# Designing a minibinder against a DUF2849 domain-containing protein

The site on this DUF2849 domain-containing protein from Alphaproteobacteria poses a problem of mixed chemistry. Its loops, strands and helices place hydrophobic side chains among charged and polar groups, so a binder has to cover the former while compensating the latter for any water they lose.

Target sequence: MAKKLKGELFYLSANDLKTGEVVYYSNKSWSKNLKEARVIRREEIEEFERIAELNEKKCKIISPIFVELSDDGKIKKLRDIIRYKGITF

Starting binder, a helical protein of 92 residues: SKEAKRLIREMFENIGGHFNMFFPYVPPMESPEKAAEKLRERLTKLLGEGEKEEIEKFVSLLMRLFERWKKKNPELWKALEKEAKEDAAAAQ

Folding the sequences together gives this model.
């Protein structure tokens, strides 16, 4: 998964296990506020993978993913944009 | 366990959030069935083998919601599939 990542800048995102809310890793915690999300460089991916594994093991979050950013810092992929905005069914 | 059962109950109560985490990422998987299988395995590892039956019910409900959503949103579904195919081609 990390080995097939494209791009240079990412957010680390996951879902709150209990609520299903989309959250983004910030400086010590997980936030729903995209403005608080930490920008992660490609060379930092392995470090943040370990952080995500620990948080998933504690049943705090589930399904951590790296959200690719464009050069201007905006979410690049349609699937990640839709996930951020959410939909009802 | 008691804690795992309580957690699963809350997950059911909030299935809408979990659906938003699940459906956009189905196309990058080989199939909807494969996506569901991976989620079941991940949840079983986190919550324990003793909760396997309830986890299967949870994932099955997500799959039912996904199929309903697909029928209601064919253009958005096709856009997501196209993106996933383009990503897979570029990664090779």
């Amino acid at each position: 998964m990390a080995k097939k990542l494209k791009g240079e800048l990412f957010y680390l995102s996951a879902n709150d296990l209990k609520t299903g809310e989309v959250v983004y890793y910030s400086n010590k915690s997980w936030s729903k506020n995209l403005k608080e999300a930490r920008v992660i460089r490609r060379e930092e991916i392995e470090e943040f993978e370990r952080i995500a594994e620990l948080n998933e093991k504690k049943c705090k979050i589930i399904s951590p993913i790296f959200v690719e950013l464009s050069d201007d810092g905006k979410i690049k992929k349609l699937r990640d944009i839709i996930r951020y905005k959410g939909i009802t069914f | 366990s008691k804690e795992a059962k309580r957690l699963i109950r809350e997950m059911f109560e909030n299935i809408g959030g979990h659906f938003n985490m699940f459906f956009p990422y189905v196309p990058p998987m080989e199939s909807p069935e494969k996506a569901a299988e991976k989620l079941r395995e991940r949840l079983t590892k986190l919550l324990g083998e003793g909760e396997k039956e309830e986890i299967e019910k949870f994932v099955s409900l997500l799959m039912r919601l996904f199929e309903r959503w697909k029928k209601k949103n064919p253009e958005l579904w096709k856009a997501l599939e196209k993106e996933a195919k383009e990503d897979a081609a570029a990664a090779q």

All structures and binding outcomes described here are computed, and none comes from an experiment. Each mutant is compared with its parent, the best design up to that point.

## 1. H18R and L43F

The predicted outcome of H18R with L43F is a loss of binding. In the parent, binder His18 hydrogen-bonds to the backbone of target Leu17, and binder Leu43 rests against target Ile62. Neither replacement holds a steady contact, and the binder shifts, shedding contacts elsewhere. The larger side chains may fit poorly, although their effects cannot be separated. The parent stays.

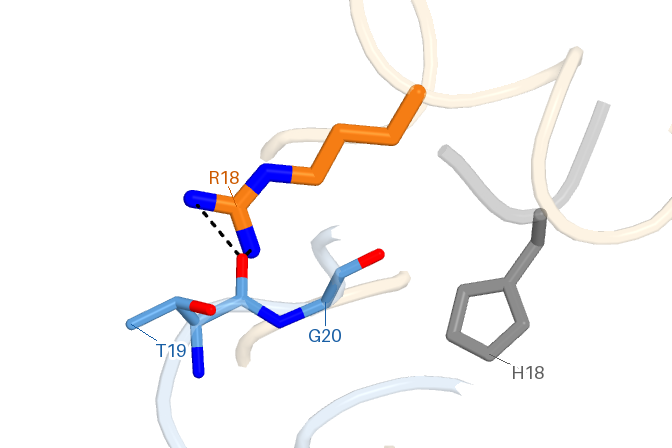
H18R near target Thr19 and Gly20, with the old binder laid onto the new pose; the old side chain is gray, the new one orange and the target residues blue. The close-ups each come from a single predicted structure, whose polar contacts are dashed; the text goes by what most predictions agree on, which may be fewer bonds.

## 2. P24D and Y25L

P24D and Y25L are expected to leave the binder holding the target less tightly. Binder Asp24 exchanges proline's contact with target Arg79 for a salt bridge to target Arg83. Binder Leu25 only grazes target Ser63, whereas tyrosine meets target Ile65, Arg79 and Arg83 and hydrogen-bonds to Asp80. Binder Glu83 and Asp87 also lose their salt bridges to target Arg79. The new ion pair apparently cannot offset these losses, and neither mutation is kept.

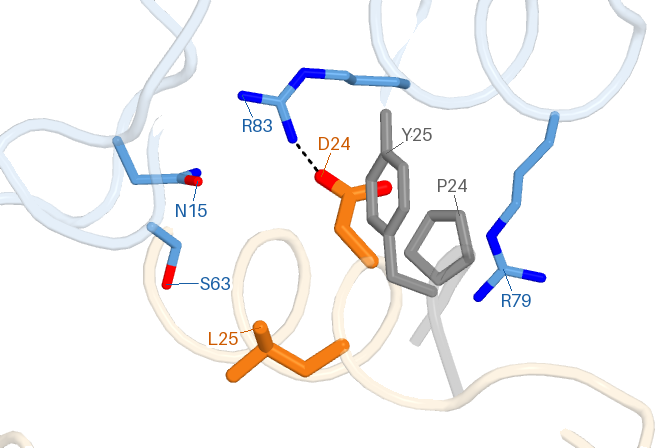
P24D and Y25L among target Asn15, Ser63, Arg79 and Arg83, with the old binder laid onto the new pose.

## 3. F19I

The modelled interaction between the target and the F19I mutant benefits. In binder helix 1, Phe19 contacts target Phe89, while Ile19 engages both Ile87 and Phe89 of that target loop. A compact, branched side chain may nest better against this hydrophobic pair. The mutant becomes the parent.

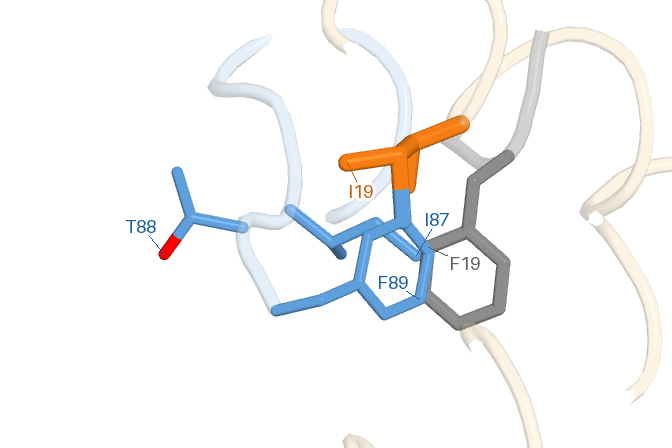
F19I beside target Ile87, Thr88 and Phe89.

## 4. M21T and A90D

The M21T and A90D mutant is one to keep, with better predicted binding. Binder Thr21 retains methionine's contact with target Asn15 but no longer reaches target Ile62. In helix 4, binder Asp90 turns a marginal contact with target Lys6 into a salt bridge. Elsewhere, binder Phe23 gains contact with target Arg83, and binder Lys72 hydrogen-bonds to the backbone of target Phe89. Either mutation could contribute, and both are carried forward.

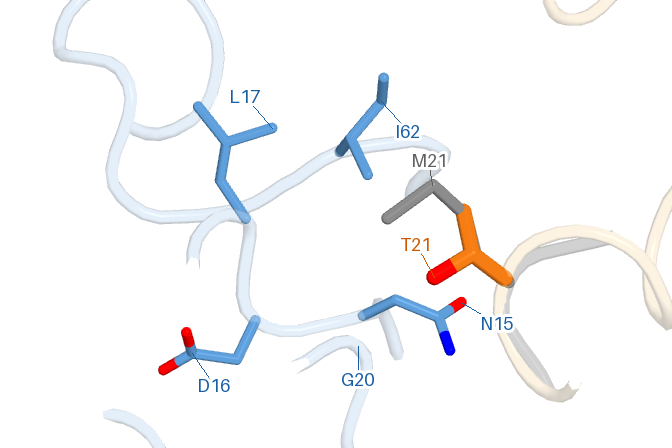
M21T with target Asn15, Asp16, Leu17, Gly20 and Ile62.

## 5. P24S

The computed outcome of P24S is a gain in binding. In the current parent, binder Pro24 only brushes target Asn15 and Arg83. Serine hydrogen-bonds to both, and its backbone bonds to target Arg79. Unlike proline, serine can donate hydrogen bonds, which plausibly suits these polar surroundings. P24S joins the parent.

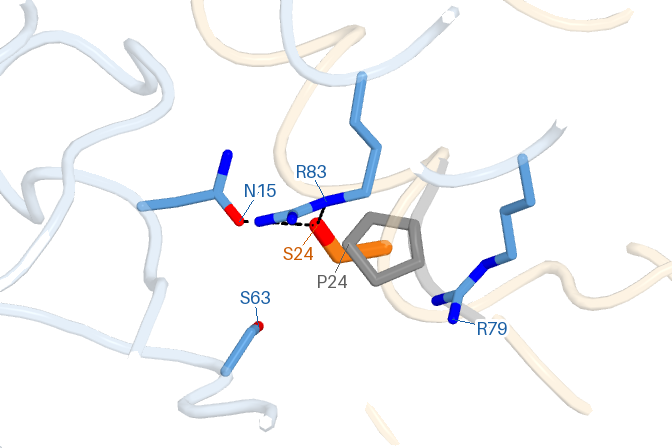
P24S among target Asn15, Ser63, Arg79 and Arg83.

## 6. H18Y

H18Y is predicted to leave the binder attached far less tightly. Binder His18 hydrogen-bonds to the target backbone at Leu17, Lys18 and Gly20. Tyrosine covers the same surface but keeps only the bond to target Leu17, and binder Asn14 loses its bond to target Lys18. Histidine's small ring, with its polar nitrogens, seems better matched to this turn. The parent is retained.

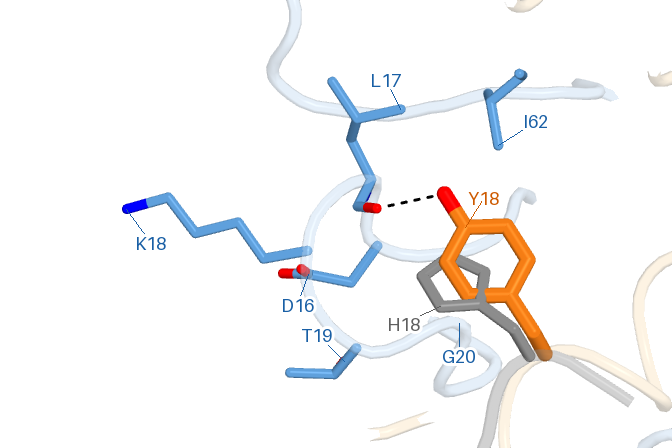
H18Y beside target residues Asp16 through Gly20 and Ile62.

## 7. E10K

The predicted interaction between the target and the E10K mutant is essentially unaffected. Binder residue 10 leans on target Lys18 as either glutamate or lysine. The salt bridge seen here in the starting design is already absent from the parent, which may explain why reversing the charge matters so little. Glutamate stays.

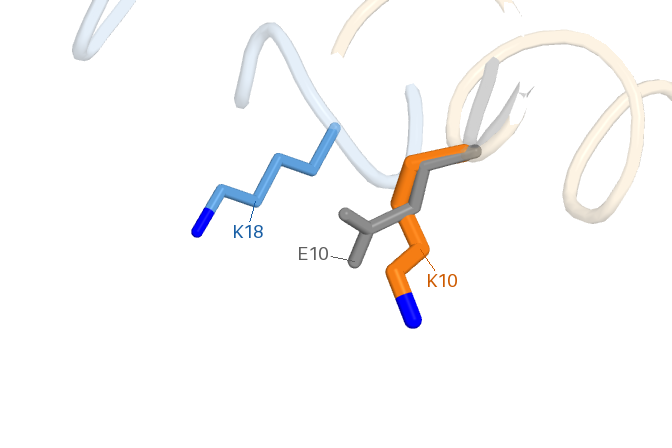
E10K next to target Lys18.

## 8. I19T

The I19T mutant is dropped, with far worse predicted binding. Binder Thr19 still touches target Phe89 but loses target Ile87. Its binder neighbours His18 and Asn20 also lose hydrogen bonds, to target Lys18 and Asn15 respectively. Threonine is branched like isoleucine but shorter and polar, suggesting that this position needs hydrophobic bulk.

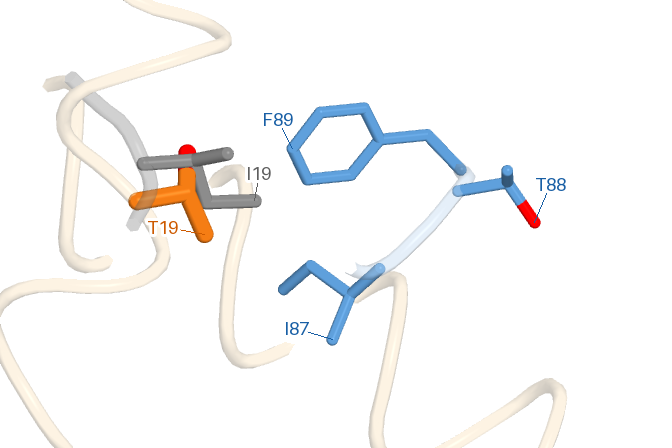
I19T beside target Ile87, Thr88 and Phe89.

## 9. T21M

The modelled outcome of T21M is a large loss of binding. Restoring binder Met21 recovers the contact with target Ile62, but binder His18 no longer lies against target Leu17, binder Asn20 loses its bond to target Asn15, and binder Phe66 parts from target Ile87. The longer side chain may prevent the surrounding interface from settling. This reversal isolates position 21 and supports threonine's value in the present parent, which stays.

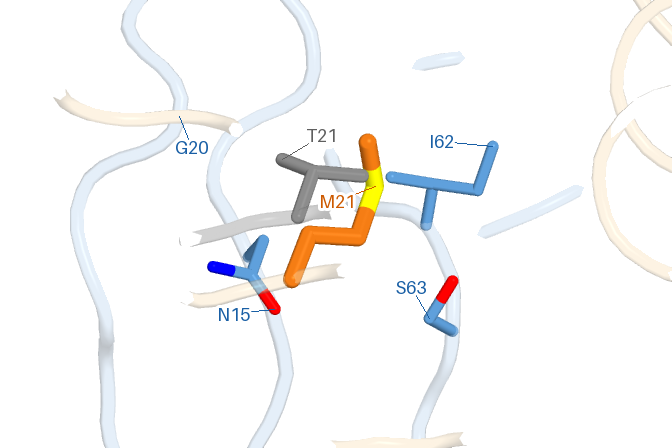
T21M among target Asn15, Gly20, Ile62 and Ser63.

## 10. Y25P

Y25P is expected to leave the binder gripping the target much less tightly. Binder Tyr25 now rests on target Ser63 and hydrogen-bonds to it, whereas proline only skims target Ile65 and Arg79. Binder His18 and Asn20 lose hydrogen bonds too, and salt bridges gained with target Arg79 do not compensate. Proline may distort the end of helix 1 as well as removing the ring. It is not kept.

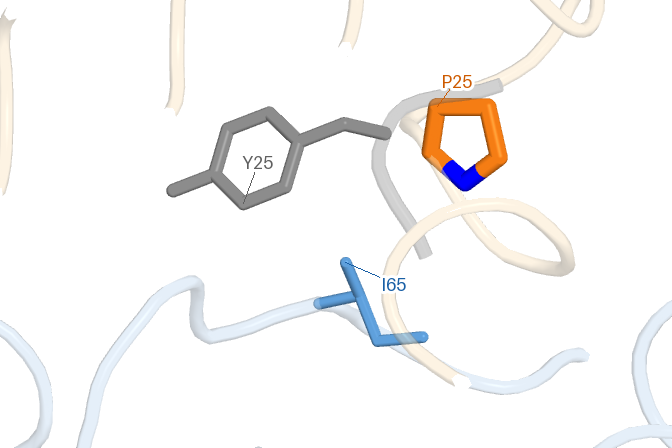
Y25P near target Ile65, with the old binder laid onto the new pose.

## 11. G17T, F23Y and L76D

The computed interaction between the target and the G17T, F23Y and L76D mutant benefits. Binder Thr17 settles against target Thr19, Gly20 and Glu21, which glycine hardly reaches. Binder Tyr23 preserves phenylalanine's contacts with target Arg79, Ile82, Arg83 and Ile87 and adds a hydrogen bond to the backbone of target Arg79. Binder Asp76 touches target Ile82, as leucine does. The added contacts at positions 17 and 23 are plausible causes, but no mutation is tested alone. All three pass into the parent.

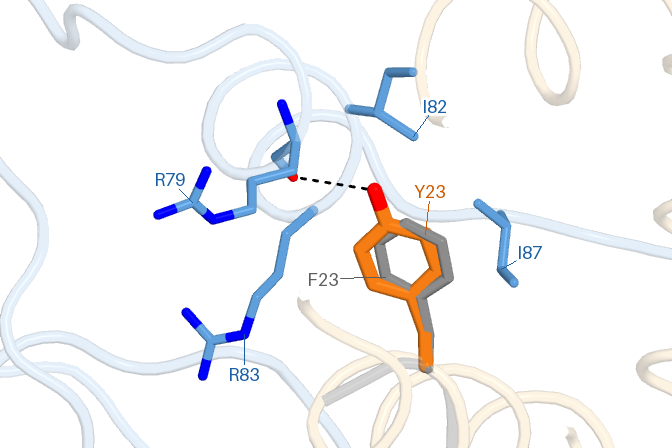
F23Y against target Arg79, Ile82, Arg83 and Ile87.

## 12. D87Q

The D87Q mutant shows no real gain or loss in predicted binding. Binder Asp87 forms salt bridges with target Lys77 and Arg79, while glutamine simply touches the lysine. Ion pairs often barely repay the cost of displacing water, which may be the case here. The parent is unchanged.

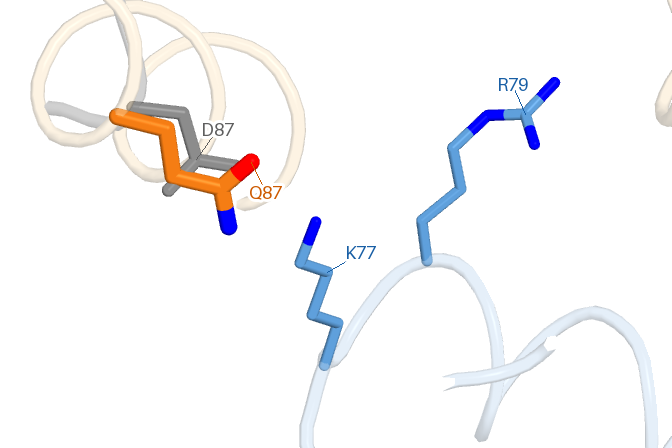
D87Q beside target Lys77 and Arg79.

## 13. T17S and Y23Q

The predicted outcome of T17S with Y23Q is a loss of binding. Binder Ser17 hydrogen-bonds to the backbone of target Thr19 but gives up threonine's broader contact. Binder Gln23 bonds to target Arg79 through its own backbone, yet no longer lies against that residue or target Ile82. Both mutations reduce close packing, a likely cost that cannot be assigned to either alone. Neither is kept.

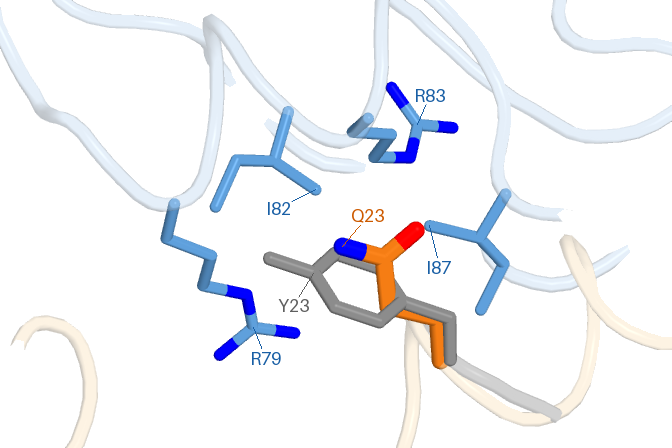
Y23Q with target Arg79, Ile82, Arg83 and Ile87.

## 14. N20A and L46F

N20A and L46F are expected to leave the binder far more weakly bound. Binder Ala20 lacks the amide with which asparagine can hydrogen-bond to the backbone of target Ile87. In helix 2, binder Phe46 keeps target Glu56 but trades target Ile62 for Lys57. Binder Phe66 also loses target Ile87. The missing bond, the lost hydrophobic contacts or both could be responsible, and the parent stays.

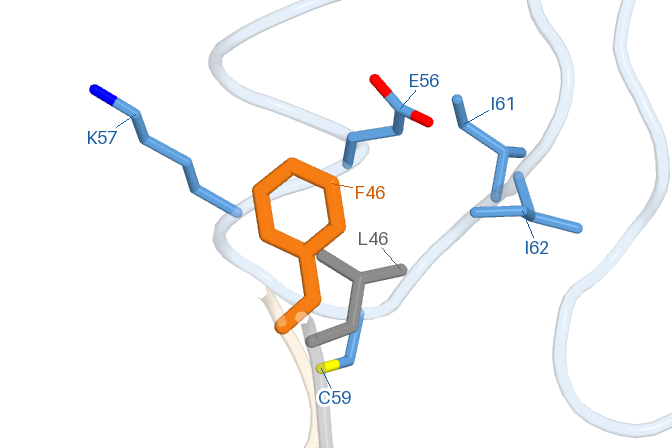
L46F among target Glu56, Lys57, Cys59, Ile61 and Ile62.

## 15. H18E, L43F and L65I

The modelled interaction between the target and the H18E, L43F and L65I mutant suffers greatly. In the parent, binder His18 bonds to the target turn from Leu17 to Gly20, while binder Leu43 and Leu65 meet target Ile62 and Phe89 respectively. The mutant cannot be placed reliably on the target, so its contacts offer no explanation. The result agrees with the other histidine replacements without isolating that cause. The mutant is discarded.

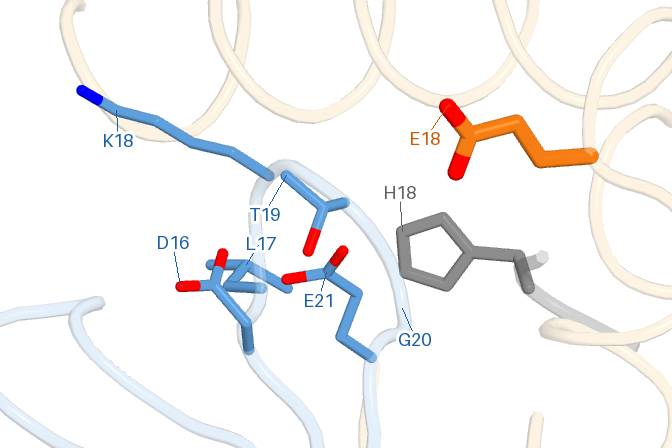
H18E near target residues Asp16 through Glu21, with the mutant laid onto the earlier design's pose.

## 16. E10Q

The E10Q mutant is about level with the parent in predicted binding. Binder Gln10 keeps the contact with target Lys18, although binder His18 loses its bond to that residue's backbone. As with E10K, charge at this position appears unimportant. The parent is retained.

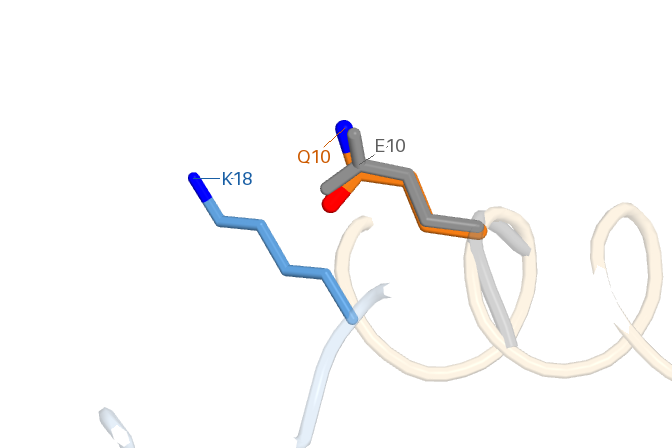
E10Q next to target Lys18.

## The best design and what the target favors

The best design is mutant 11, which carries G17T, F19I, M21T, F23Y, P24S, L76D and A90D. It is predicted to bind far better than the starting design, and its interface is modelled with confidence.

Final sequence: SKEAKRLIREMFENIGTHINTFYSYVPPMESPEKAAEKLRERLTKLLGEGEKEEIEKFVSLLMRLFERWKKKNPEDWKALEKEAKEDAADAQ

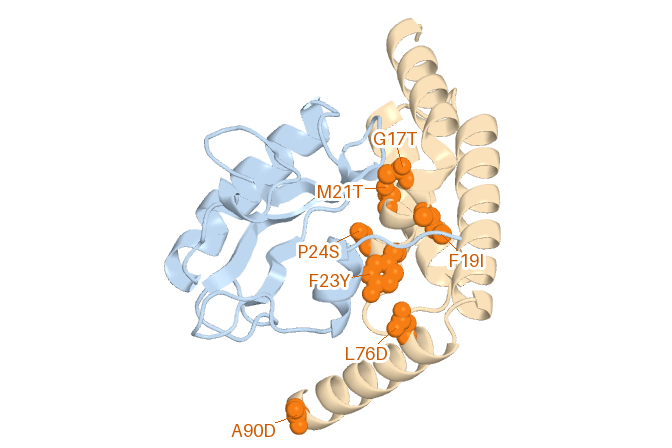
The whole final complex, with the target pale blue, the binder pale orange and side chains that differ from the start as orange spheres.

The predictions favor an interface centred on binder helix 1. Histidine at binder position 18 bonds to the backbone of the target turn from Leu17 to Gly20, and isoleucine at binder position 19 covers target Ile87 and Phe89. Small hydroxyl-bearing side chains, binder Thr21 and Ser24, suit the area around target Asn15. Binder Thr17, Asn20 and Tyr23 also appear favorable, though the evidence comes from combined mutations, and binder Tyr25 is best retained.

The other helices surround this core. Binder Leu43 and Leu46 meet target Ile62, helix 3 covers target Ile87 and Phe89, and helix 4 lies along the target from Lys77 to Ile82. Charge at binder positions 10 and 87 makes little predicted difference, and the salt bridge from binder Asp90 is not among the final contacts.

In the binder, the predictions argue against replacing His18, putting a smaller polar residue at 19, a long side chain at 21, or proline at 24 or 25. A new contact appears to be worth little if it unsettles the hydrogen bonds and close packing along helix 1.